The starting design is an antibody Fv set against a molluscan phosphodiesterase.

Target: MGNGSSFEQAKTVFLEINGKEEKIIFSRHTSSRDIHELIAQAANVNKHAIITLRDRNGAHVSVSPTMPQNTSANPYKVHAKDPPAPTGKI

Starting design: VH: EVQLVESGGGLVQPGGSLRLSCAASGFNFRFYSIHWVRQAPGKGLEWVASISGGDGSTSYADSVKGRFTISADTSKNTAYLQMNSLRAEDTAVYYCARDPSLGGFPILLYNRRVYWGQGTLVTVSS VL: DIQMTQSPSSLSASVGDRVTITCRASQSIDDDLAWYQQKPGKAPKLLIYSASRLESGVPSRFSGSRSGTDFTLTISSLQPEDFATYYCQQSKSLWTFGQGTKVEIK

Co-folded model of the target and the binder:
Amino acid sequence: MGNGSSFEQAKTVFLEINGKEEKIIFSRHTSSRDIHELIAQAANVNKHAIITLRDRNGAHVSVSPTMPQNTSANPYKVHAKDPPAPTGKI
Amino acid sequence: EVQLVESGGGLVQPGGSLRLSCAASGFNFRFYSIHWVRQAPGKGLEWVASISGGDGSTSYADSVKGRFTISADTSKNTAYLQMNSLRAEDTAVYYCARDPSLGGFPILLYNRRVYWGQGTLVTVSS
Amino acid sequence: DIQMTQSPSSLSASVGDRVTITCRASQSIDDDLAWYQQKPGKAPKLLIYSASRLESGVPSRFSGSRSGTDFTLTISSLQPEDFATYYCQQSKSLWTFGQGTKVEIK
């Protein structure tokens, strides 16, 4: 039962998605895929969308559990683009 | 968009059973918990049970513990409330609702909004 | 369990009045507090989430605030459509609701 430490190590990151403030919380054990998928859902785009995070200086921030904490005054700006639609039908 | 649709309500005799369904769409089930909340006629809101889409953990109000079972089928994006040994005081409109899962990260806080279905009526009467 | 003590249980007010409803949590819940409006025969409608954030489509006359474990819903100028029952709800742990406040026409 070694699960209590996940909550003790939670990290807070502030985002701007579609012009709106967002606050996410995750742990060092949260996968990059899960963080990416939550951001995609919050941005109302496909879970396979191309997501770019940028800090206040325009520098790239990776979508990962190791991304630096920030402040609400300096959120990472989220840019999301849907992947191309499938061309076929099953 | 996020939608929750309850079904399965009806009239049942004391001691009987019903299974309620909460069909969900517009979100990834594993990031959220589904809650059941009930409201007896003319009364306030009472939380009943929850299930985490992340790790499947469940919680129950003392008033229903041992009689009700919450479950989920992630392939159908649907949660269920199995209600056994029903009593007259279980008569209520039952709502399902969605909130971020405490059993799974990540969690979105600023748009962390509880979404409600429209409810399904359960009447327990002789 | 976290208890939510909501007051008053009912109030009478006139159109245009400023209305204040309070909830007190039995322990810290940070900003994990929502306010709902409910009319007879309808599901609860979210007004305020995260203690002070206005839900989309909700008129700006509604506002929420927090001081420690005390939470306040304010309607700055009551309108005819605001006569309803209001509930607070905490989501820090197992959900609990305030007992409700019925706002009636005077």

Numbering runs sequentially along each chain, and antibody residues are marked VH or VL. CDR-H1 lies against a target helix, where VH Arg30 forms salt bridges with Asp34 and Glu37. CDR-H3 follows a target strand from Glu21 to Ile25, and VL Arg53 pairs with Glu21. All structures and outcomes here are computed rather than measured, with each effect inferred by comparing predicted interfaces.

Round 1 makes VH R30G+F31Y+S52N. Arg30 supplies the helix salt bridges, Phe31 rests on target Asp34, Glu37 and Leu38, and Ser52 has no consistent partner. Predicted binding is weaker, and the variant cannot be placed reliably. Losing the charge pairs is a plausible cause.

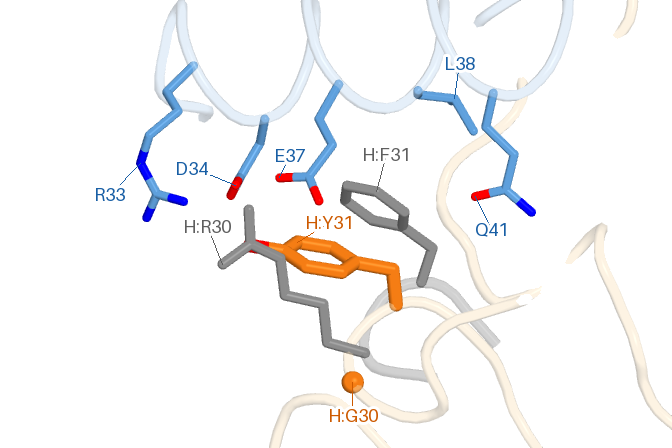
VH F31Y and R30G are overlaid on the earlier pose near target Asp34, Glu37 and Leu38, with old side chains gray, new ones orange and target residues blue. The close-ups each come from a single predicted structure, whose polar contacts are dashed; the text follows the consensus of the predictions, so the two can differ.

Round 2 tries VH F31Y+F105H+L108V. Phe31 sits on the helix, Phe105 grazes target Phe7 and Thr30, and Leu108 brushes Ile24 and Leu38. Predicted affinity is lower, with no dependable pose. Each replacement reduces hydrophobic character, which may matter collectively.

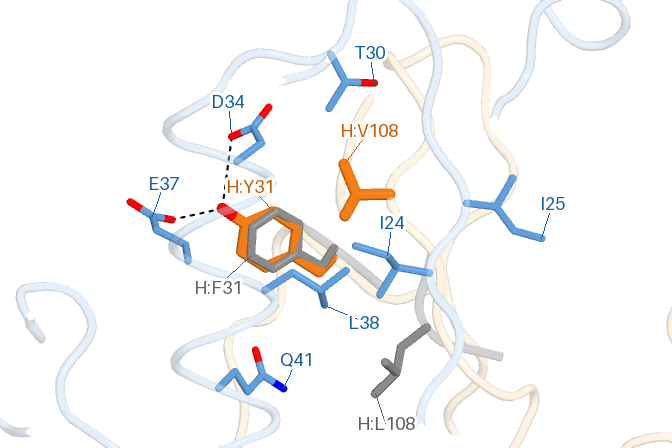
VH F31Y and L108V appear with target Ile24, Ile25, Glu37 and Leu38.

Round 3 introduces VH F27Y+Y32K+L108I. Phe27 skims target Gln41, Tyr32 leans against it, and Leu108 makes only light contacts. The result is weaker predicted binding and an uncertain placement. Lysine may be a poor substitute for the ring against Gln41.

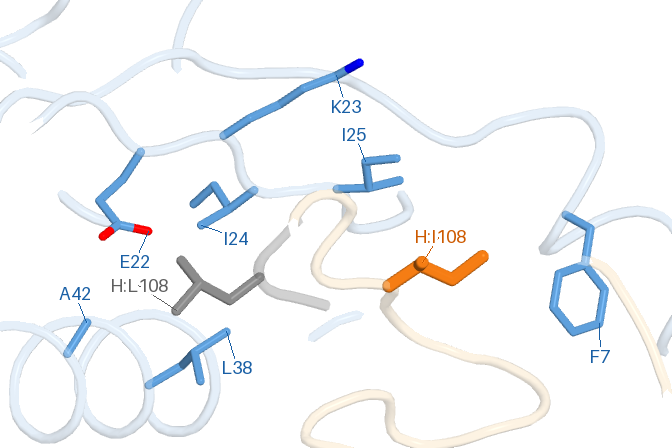
VH L108I is overlaid on the earlier pose among target Lys23, Ile24 and Leu38.

Round 4 combines VH N28H+F31R with VL R53Y. VH Asn28 hydrogen-bonds to target Glu37 and Gln41, VH Phe31 covers Leu38, and VL Arg53 pairs with Glu21. Predicted affinity comes out lower, so the starting design remains the current lead. No pose is trustworthy, but disturbing helix and strand contacts together could explain the loss.

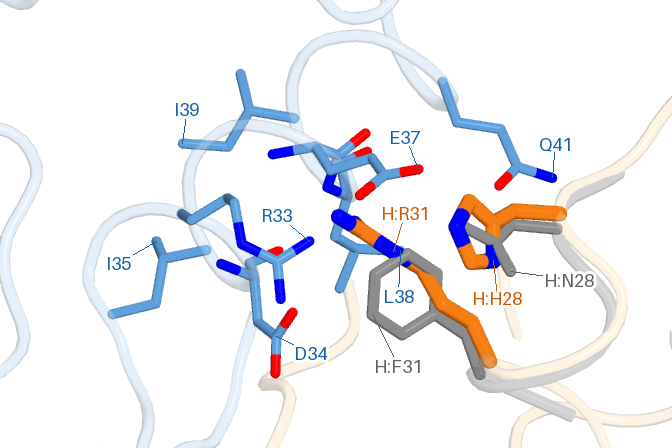
VH F31R and N28H are overlaid on the earlier pose beside target Glu37, Leu38 and Gln41.

Round 5 tests VH G103Y+Y110L. Gly103 makes no lasting contact, while Tyr110 lies along target Glu21, Glu22 and Lys23. Predicted binding is much stronger, and both replacements enter the current lead. VH Leu110 keeps the same neighbours, Tyr103 finds no stable partner, and Phe105 now reaches target Ala10. These contacts hardly explain so large a gain; the loop may simply settle better.

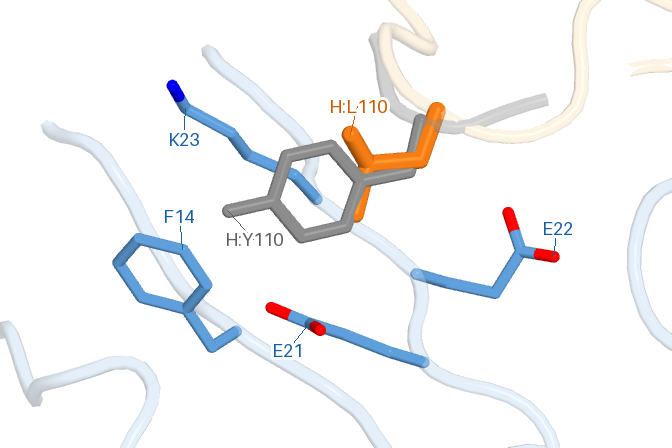
VH Y110L is shown with target Phe14, Glu21, Glu22 and Lys23.

Round 6 makes VH G26Y+P106L+N111G. Gly26 grazes target Gln41, Pro106 sits against Thr30, Asp34 and Leu38, and Asn111 hydrogen-bonds to Glu22 and the Glu21 backbone. Predicted affinity is far lower. The pose shifts: VH Tyr26 makes a backbone hydrogen bond to target Gln41 and VH Leu106 moves to Phe7, but VH Gly111 disengages and VH Phe105 leaves Ala10, Ile25 and Phe26. Removing both a rigid proline and a strand anchor probably unsettles CDR-H3.

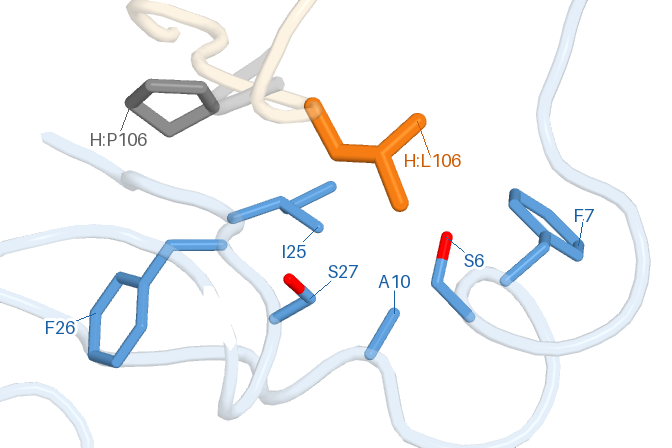
VH P106L is shown near target Phe7, Ala10 and Ile25, with the old binder overlaid on the new pose.

Round 7 applies VH F105H+P106V+L108V. In the current lead, Phe105 covers target Ala10, Ile25, Phe26 and Ser27, Pro106 meets the helix, and Leu108 touches Glu22 and Leu38. Much weaker binding is predicted, with no reliable pose. A more polar ring, a looser backbone and a shorter side chain may together undo the fit to this largely nonpolar patch.

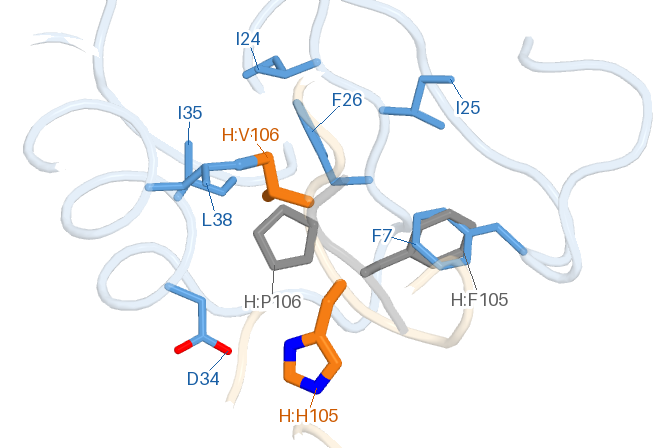
VH F105H and P106V appear with target Phe7, Ile25, Phe26 and Leu38.

Round 8 brings in VH I107V+L108Y+N111Y. Ile107 pairs backbone to backbone with target Ile25, Leu108 touches Glu22 and Leu38, and Asn111 hydrogen-bonds to Glu21 and Glu22. Predicted affinity is far higher, and this variant becomes the current lead.

The pose shifts and the loop changes register. VH Tyr108 takes over the backbone bond to target Ile25 and lays its ring against Phe7 and Ile25, while VH Val107 nestles among Phe26, Thr30, Asp34 and Leu38. VH Leu110 gains a backbone pairing with target Lys23, and VH Tyr111 spreads over Phe14 and Glu21 to Lys23. Fuller strand pairing flanked by aromatic rings probably outweighs the contacts lost by VH Asn28 and Phe105, though no single replacement can take the credit.

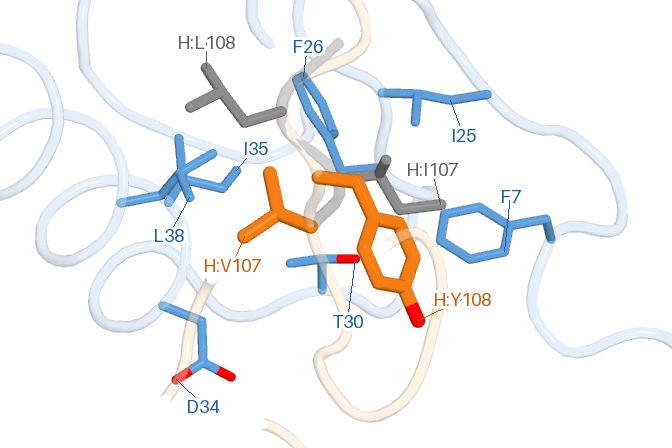
VH I107V and L108Y are shown with target Phe7, Ile25, Phe26 and Leu38.

Round 9 tries VH F27R+F105S+Y108D. Phe27 and Phe105 only brush target Gln41 and Phe7, respectively, whereas Tyr108 presses against Phe7 and Ile25. Predicted binding is much weaker, and the placement becomes unreliable. The likeliest cause is aspartate at VH 108, which would put a charge against hydrophobic side chains.

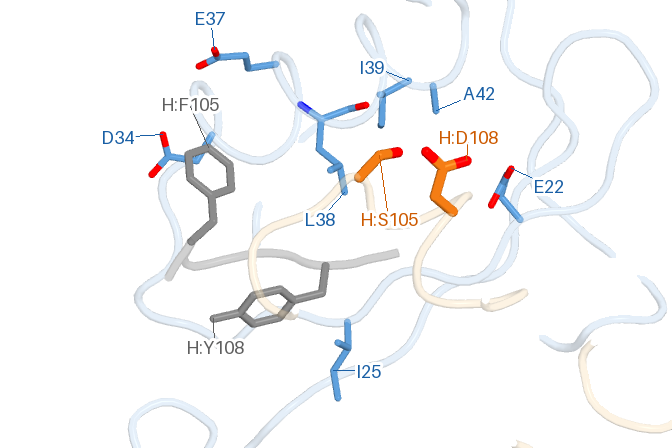
VH Y108D and F105S are overlaid on the earlier pose with target Ile25, Asp34 and Leu38.

Round 10 joins VH V107L+Y111H to VL S56D. VH Val107 sits between target Phe26 and the helix, VH Tyr111 covers Phe14 and the strand, and VL Ser56 skims Lys20. The variant has far lower predicted affinity. VH Leu107 additionally reaches target Ile35, but VH Pro106 stops resting against Thr30 and Asp34, which suggests crowding. VH His111 hydrogen-bonds to target Glu21 yet loses Phe14 and Lys23. A new salt bridge from VL Asp56 to Lys20 does not compensate.

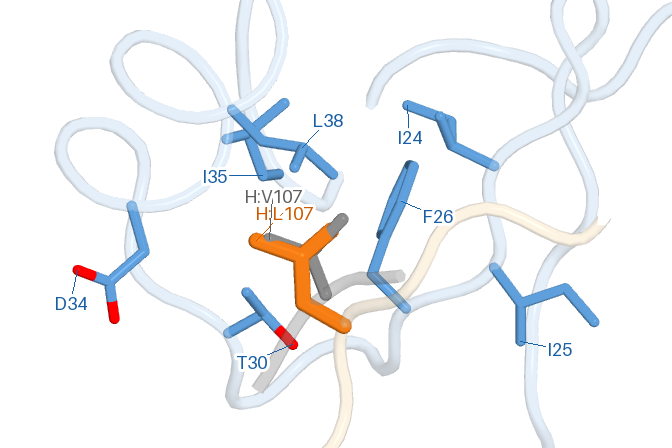
VH V107L appears among target Phe26, Thr30, Asp34, Ile35 and Leu38.

Round 11 makes VH R30Y+L110R+Y111N. Arg30 pairs with target Glu37, Leu110 lies against Lys23 and Ile25, and Tyr111 covers Phe14. Predicted binding is far weaker, with no dependable pose. The variant gives up a salt bridge and a ring and puts positive charge near target Lys23, any of which could contribute.

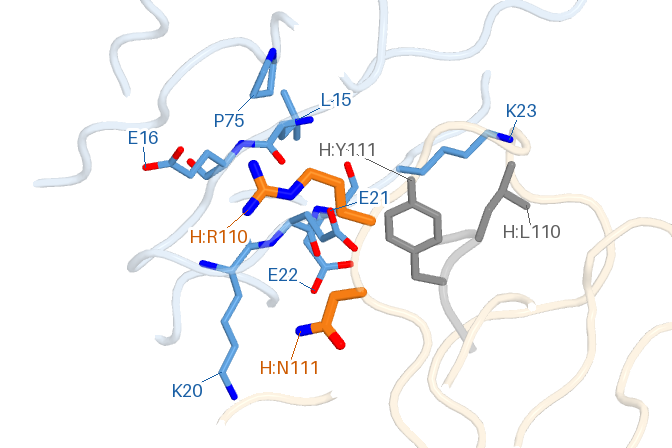
VH Y111N and L110R are overlaid on the earlier pose beside target Glu21, Glu22 and Lys23.

Round 12 pairs VH N28L with VL S56I. VH Asn28 touches target Gln41 and hydrogen-bonds to it through the backbone, while VL Ser56 grazes Lys20. Predicted affinity is essentially unchanged, and the current lead stays. VH Leu28 keeps both interactions and VL Ile56 remains peripheral, although VH Tyr108 loses target Phe7. A backbone bond needs no particular side chain, which probably explains the tolerance.

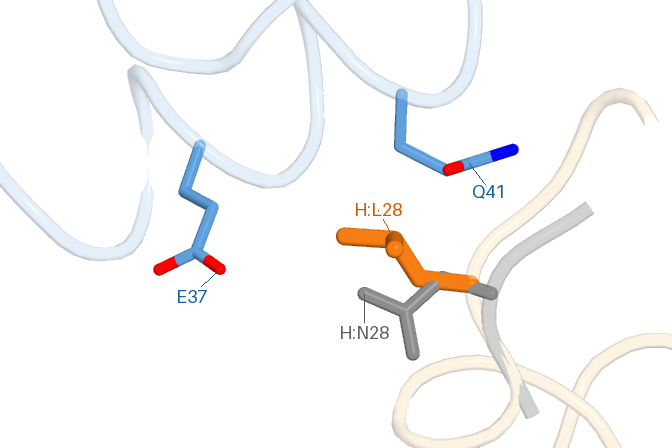
VH N28L is shown beside target Glu37 and Gln41.

Round 13 tests VH N28G+L109M+Y111F. Asn28 contacts target Gln41, Leu109 rests on Leu38, and Tyr111 lies over Phe14 and the strand. Stronger binding is predicted, and all three replacements pass into the current lead. VH Gly28 retains the backbone bond, and the flexible VH Met109 spans target Glu22 and Leu38. VH Phe111 keeps the ring contacts and adds a backbone hydrogen bond to Glu22, so the tyrosine hydroxyl seems dispensable.

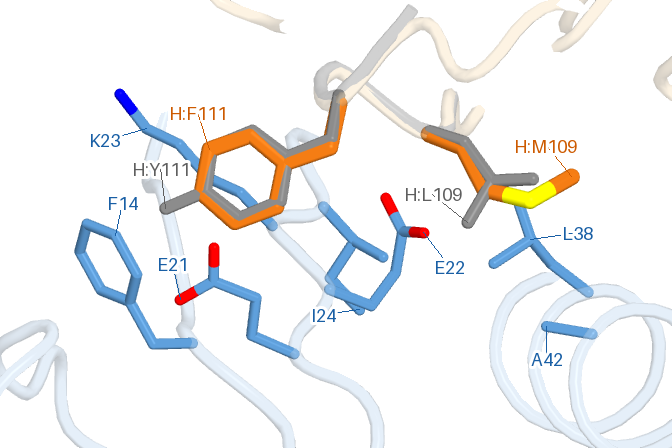
VH Y111F and L109M appear with target Phe14, Glu22, Lys23 and Leu38.

Round 14 applies VH G28N+Y108V+F111N. Gly28 bonds to target Gln41, Tyr108 contacts Asn3, Gly4, Phe7 and Ile25, and Phe111 covers Phe14 and the strand. Predicted affinity is much lower. VH Asn28 regains a hydrogen bond to target Glu37, but VH Val108 keeps only its backbone pairing and VH Asn111 only bonds to the Glu21 backbone. VH Arg113 and VL Tyr49 also lose their bonds to Glu21. Hydrogen bonds apparently cannot replace the surface the rings bury.

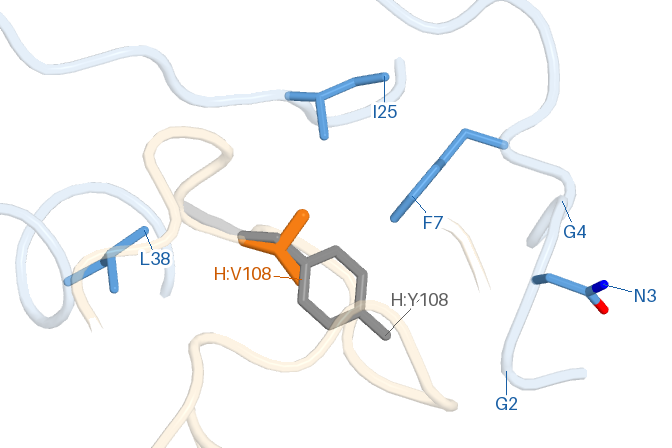
VH Y108V is shown with target Asn3, Gly4, Phe7 and Ile25.

Round 15 makes VL Y49F+R53Y+K92F. Tyr49 hydrogen-bonds to target Glu21, Arg53 forms a salt bridge with it, and Lys92 brushes Asn3. Binding is predicted to be weaker. VL Phe49 disengages and VL Tyr53 makes only glancing contacts. VL Phe92 reaches target Met1 and Gly2 and VL Glu55 pairs with Lys20, but stripping the Glu21 carboxylate of these partners probably costs more.

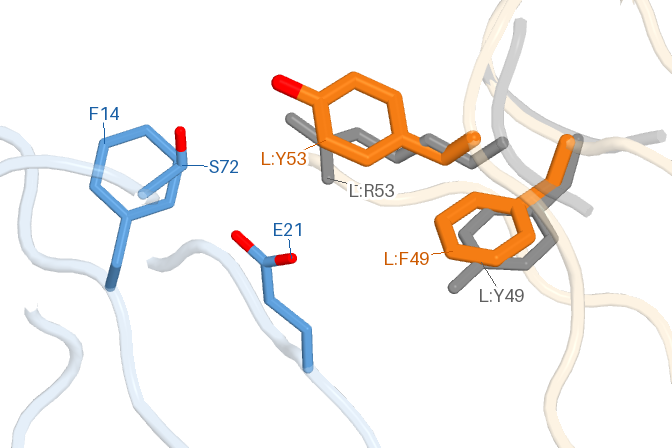
VL R53Y and Y49F appear near target Phe14, Glu21 and Ser72.

Round 16 introduces VH Y32E+F111I. Tyr32 leans on target Gln41, and Phe111 lies against Phe14 and Glu21 to Lys23. The outcome is far lower predicted affinity. VH Glu32 hydrogen-bonds to Gln41, while VH Ile111 stays on the strand but loses Phe14 and the backbone bond to Glu22. VH Tyr108 also leaves target Phe7, and VL Tyr49 leaves Glu21. Hydrophobicity alone may not suffice at VH 111, though adding negative charge near an acidic helix could also hurt.

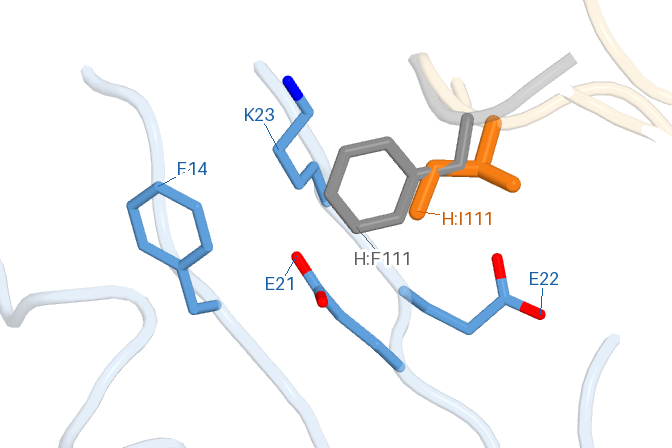
VH F111I is shown with target Phe14, Glu21, Glu22 and Lys23.

Round 17 tries VH Y103G+M109L+F111N. Tyr103 by now touches target Gly2, Met109 spans Glu22 and Leu38, and Phe111 covers Phe14 and the strand. Predicted binding is weaker. VH Gly103 loses its contact, Leu109 keeps methionine's partners, and Asn111 holds only the target Glu21 backbone. The missing ring at VH 111 is again a likely cause. The loss is milder than in round 14, which shares F111N, hinting that VH Tyr108 matters in its own right.

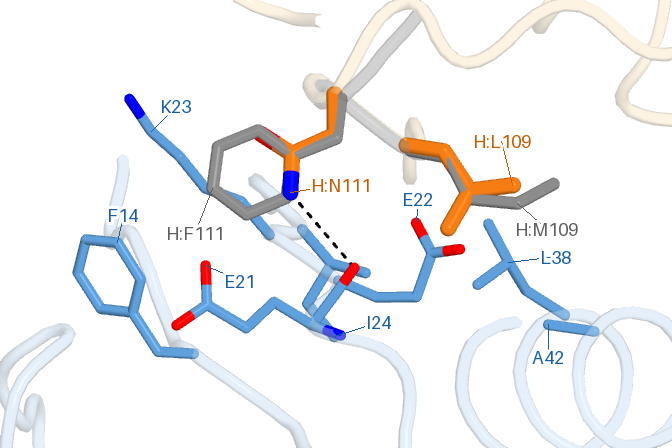
VH M109L and F111N appear with target Phe14, Glu21, Glu22 and Leu38.

The best design overall comes from round 13 and carries VH N28G+G103Y+I107V+L108Y+L109M+Y110L+N111F. Its interface is confidently modelled, and its predicted affinity is far higher than that of the starting design.

Final design: VH: EVQLVESGGGLVQPGGSLRLSCAASGFGFRFYSIHWVRQAPGKGLEWVASISGGDGSTSYADSVKGRFTISADTSKNTAYLQMNSLRAEDTAVYYCARDPSLYGFPVYMLFRRVYWGQGTLVTVSS VL: DIQMTQSPSSLSASVGDRVTITCRASQSIDDDLAWYQQKPGKAPKLLIYSASRLESGVPSRFSGSRSGTDFTLTISSLQPEDFATYYCQQSKSLWTFGQGTKVEIK

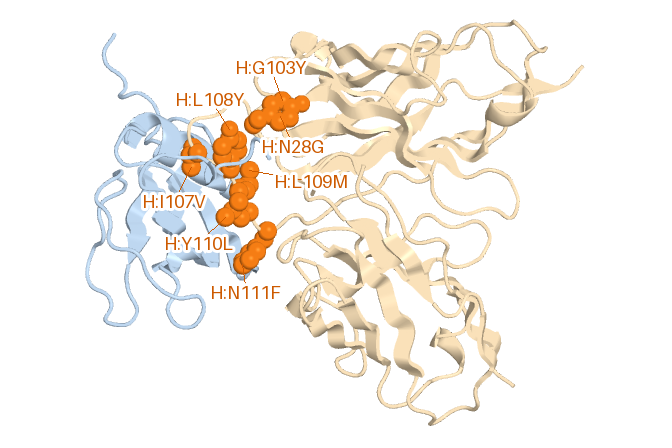
The whole final complex shows the target in pale blue and the binder in pale orange, with side chains that differ from the start as orange spheres.

For this target, the predictions favor a CDR-H3 that pairs with the exposed strand, joining the backbones of VH 108 and 110 to target Ile25 and Lys23. They favor aromatic rings on either side: tyrosine at VH 108 against Phe7 and Ile25, and phenylalanine or tyrosine at VH 111 against Phe14. Nonpolar residues complete the fit, with VH Pro106 by target Thr30, a compact VH Val107 by Phe26, VH Met109 over Leu38 and VH Leu110 along the strand.

Around this core, the predictions favor positive charges and hydrogen-bond donors facing the target's acids: VH Arg30 for Asp34 and Glu37, VH Arg113 for Glu22, and VL Tyr49 and Arg53 for Glu21. The rings of VH Phe31 and Tyr32 cover the helix near target Gln41, while VH 28 accepts varied side chains.

Most replacements come in groups, so individual roles remain inferences. With that caution, the predictions argue against shrinking or charging the rings at VH 108 and 111, enlarging VH 107, removing the partners of target Glu21, or trading buried surface for an isolated polar contact.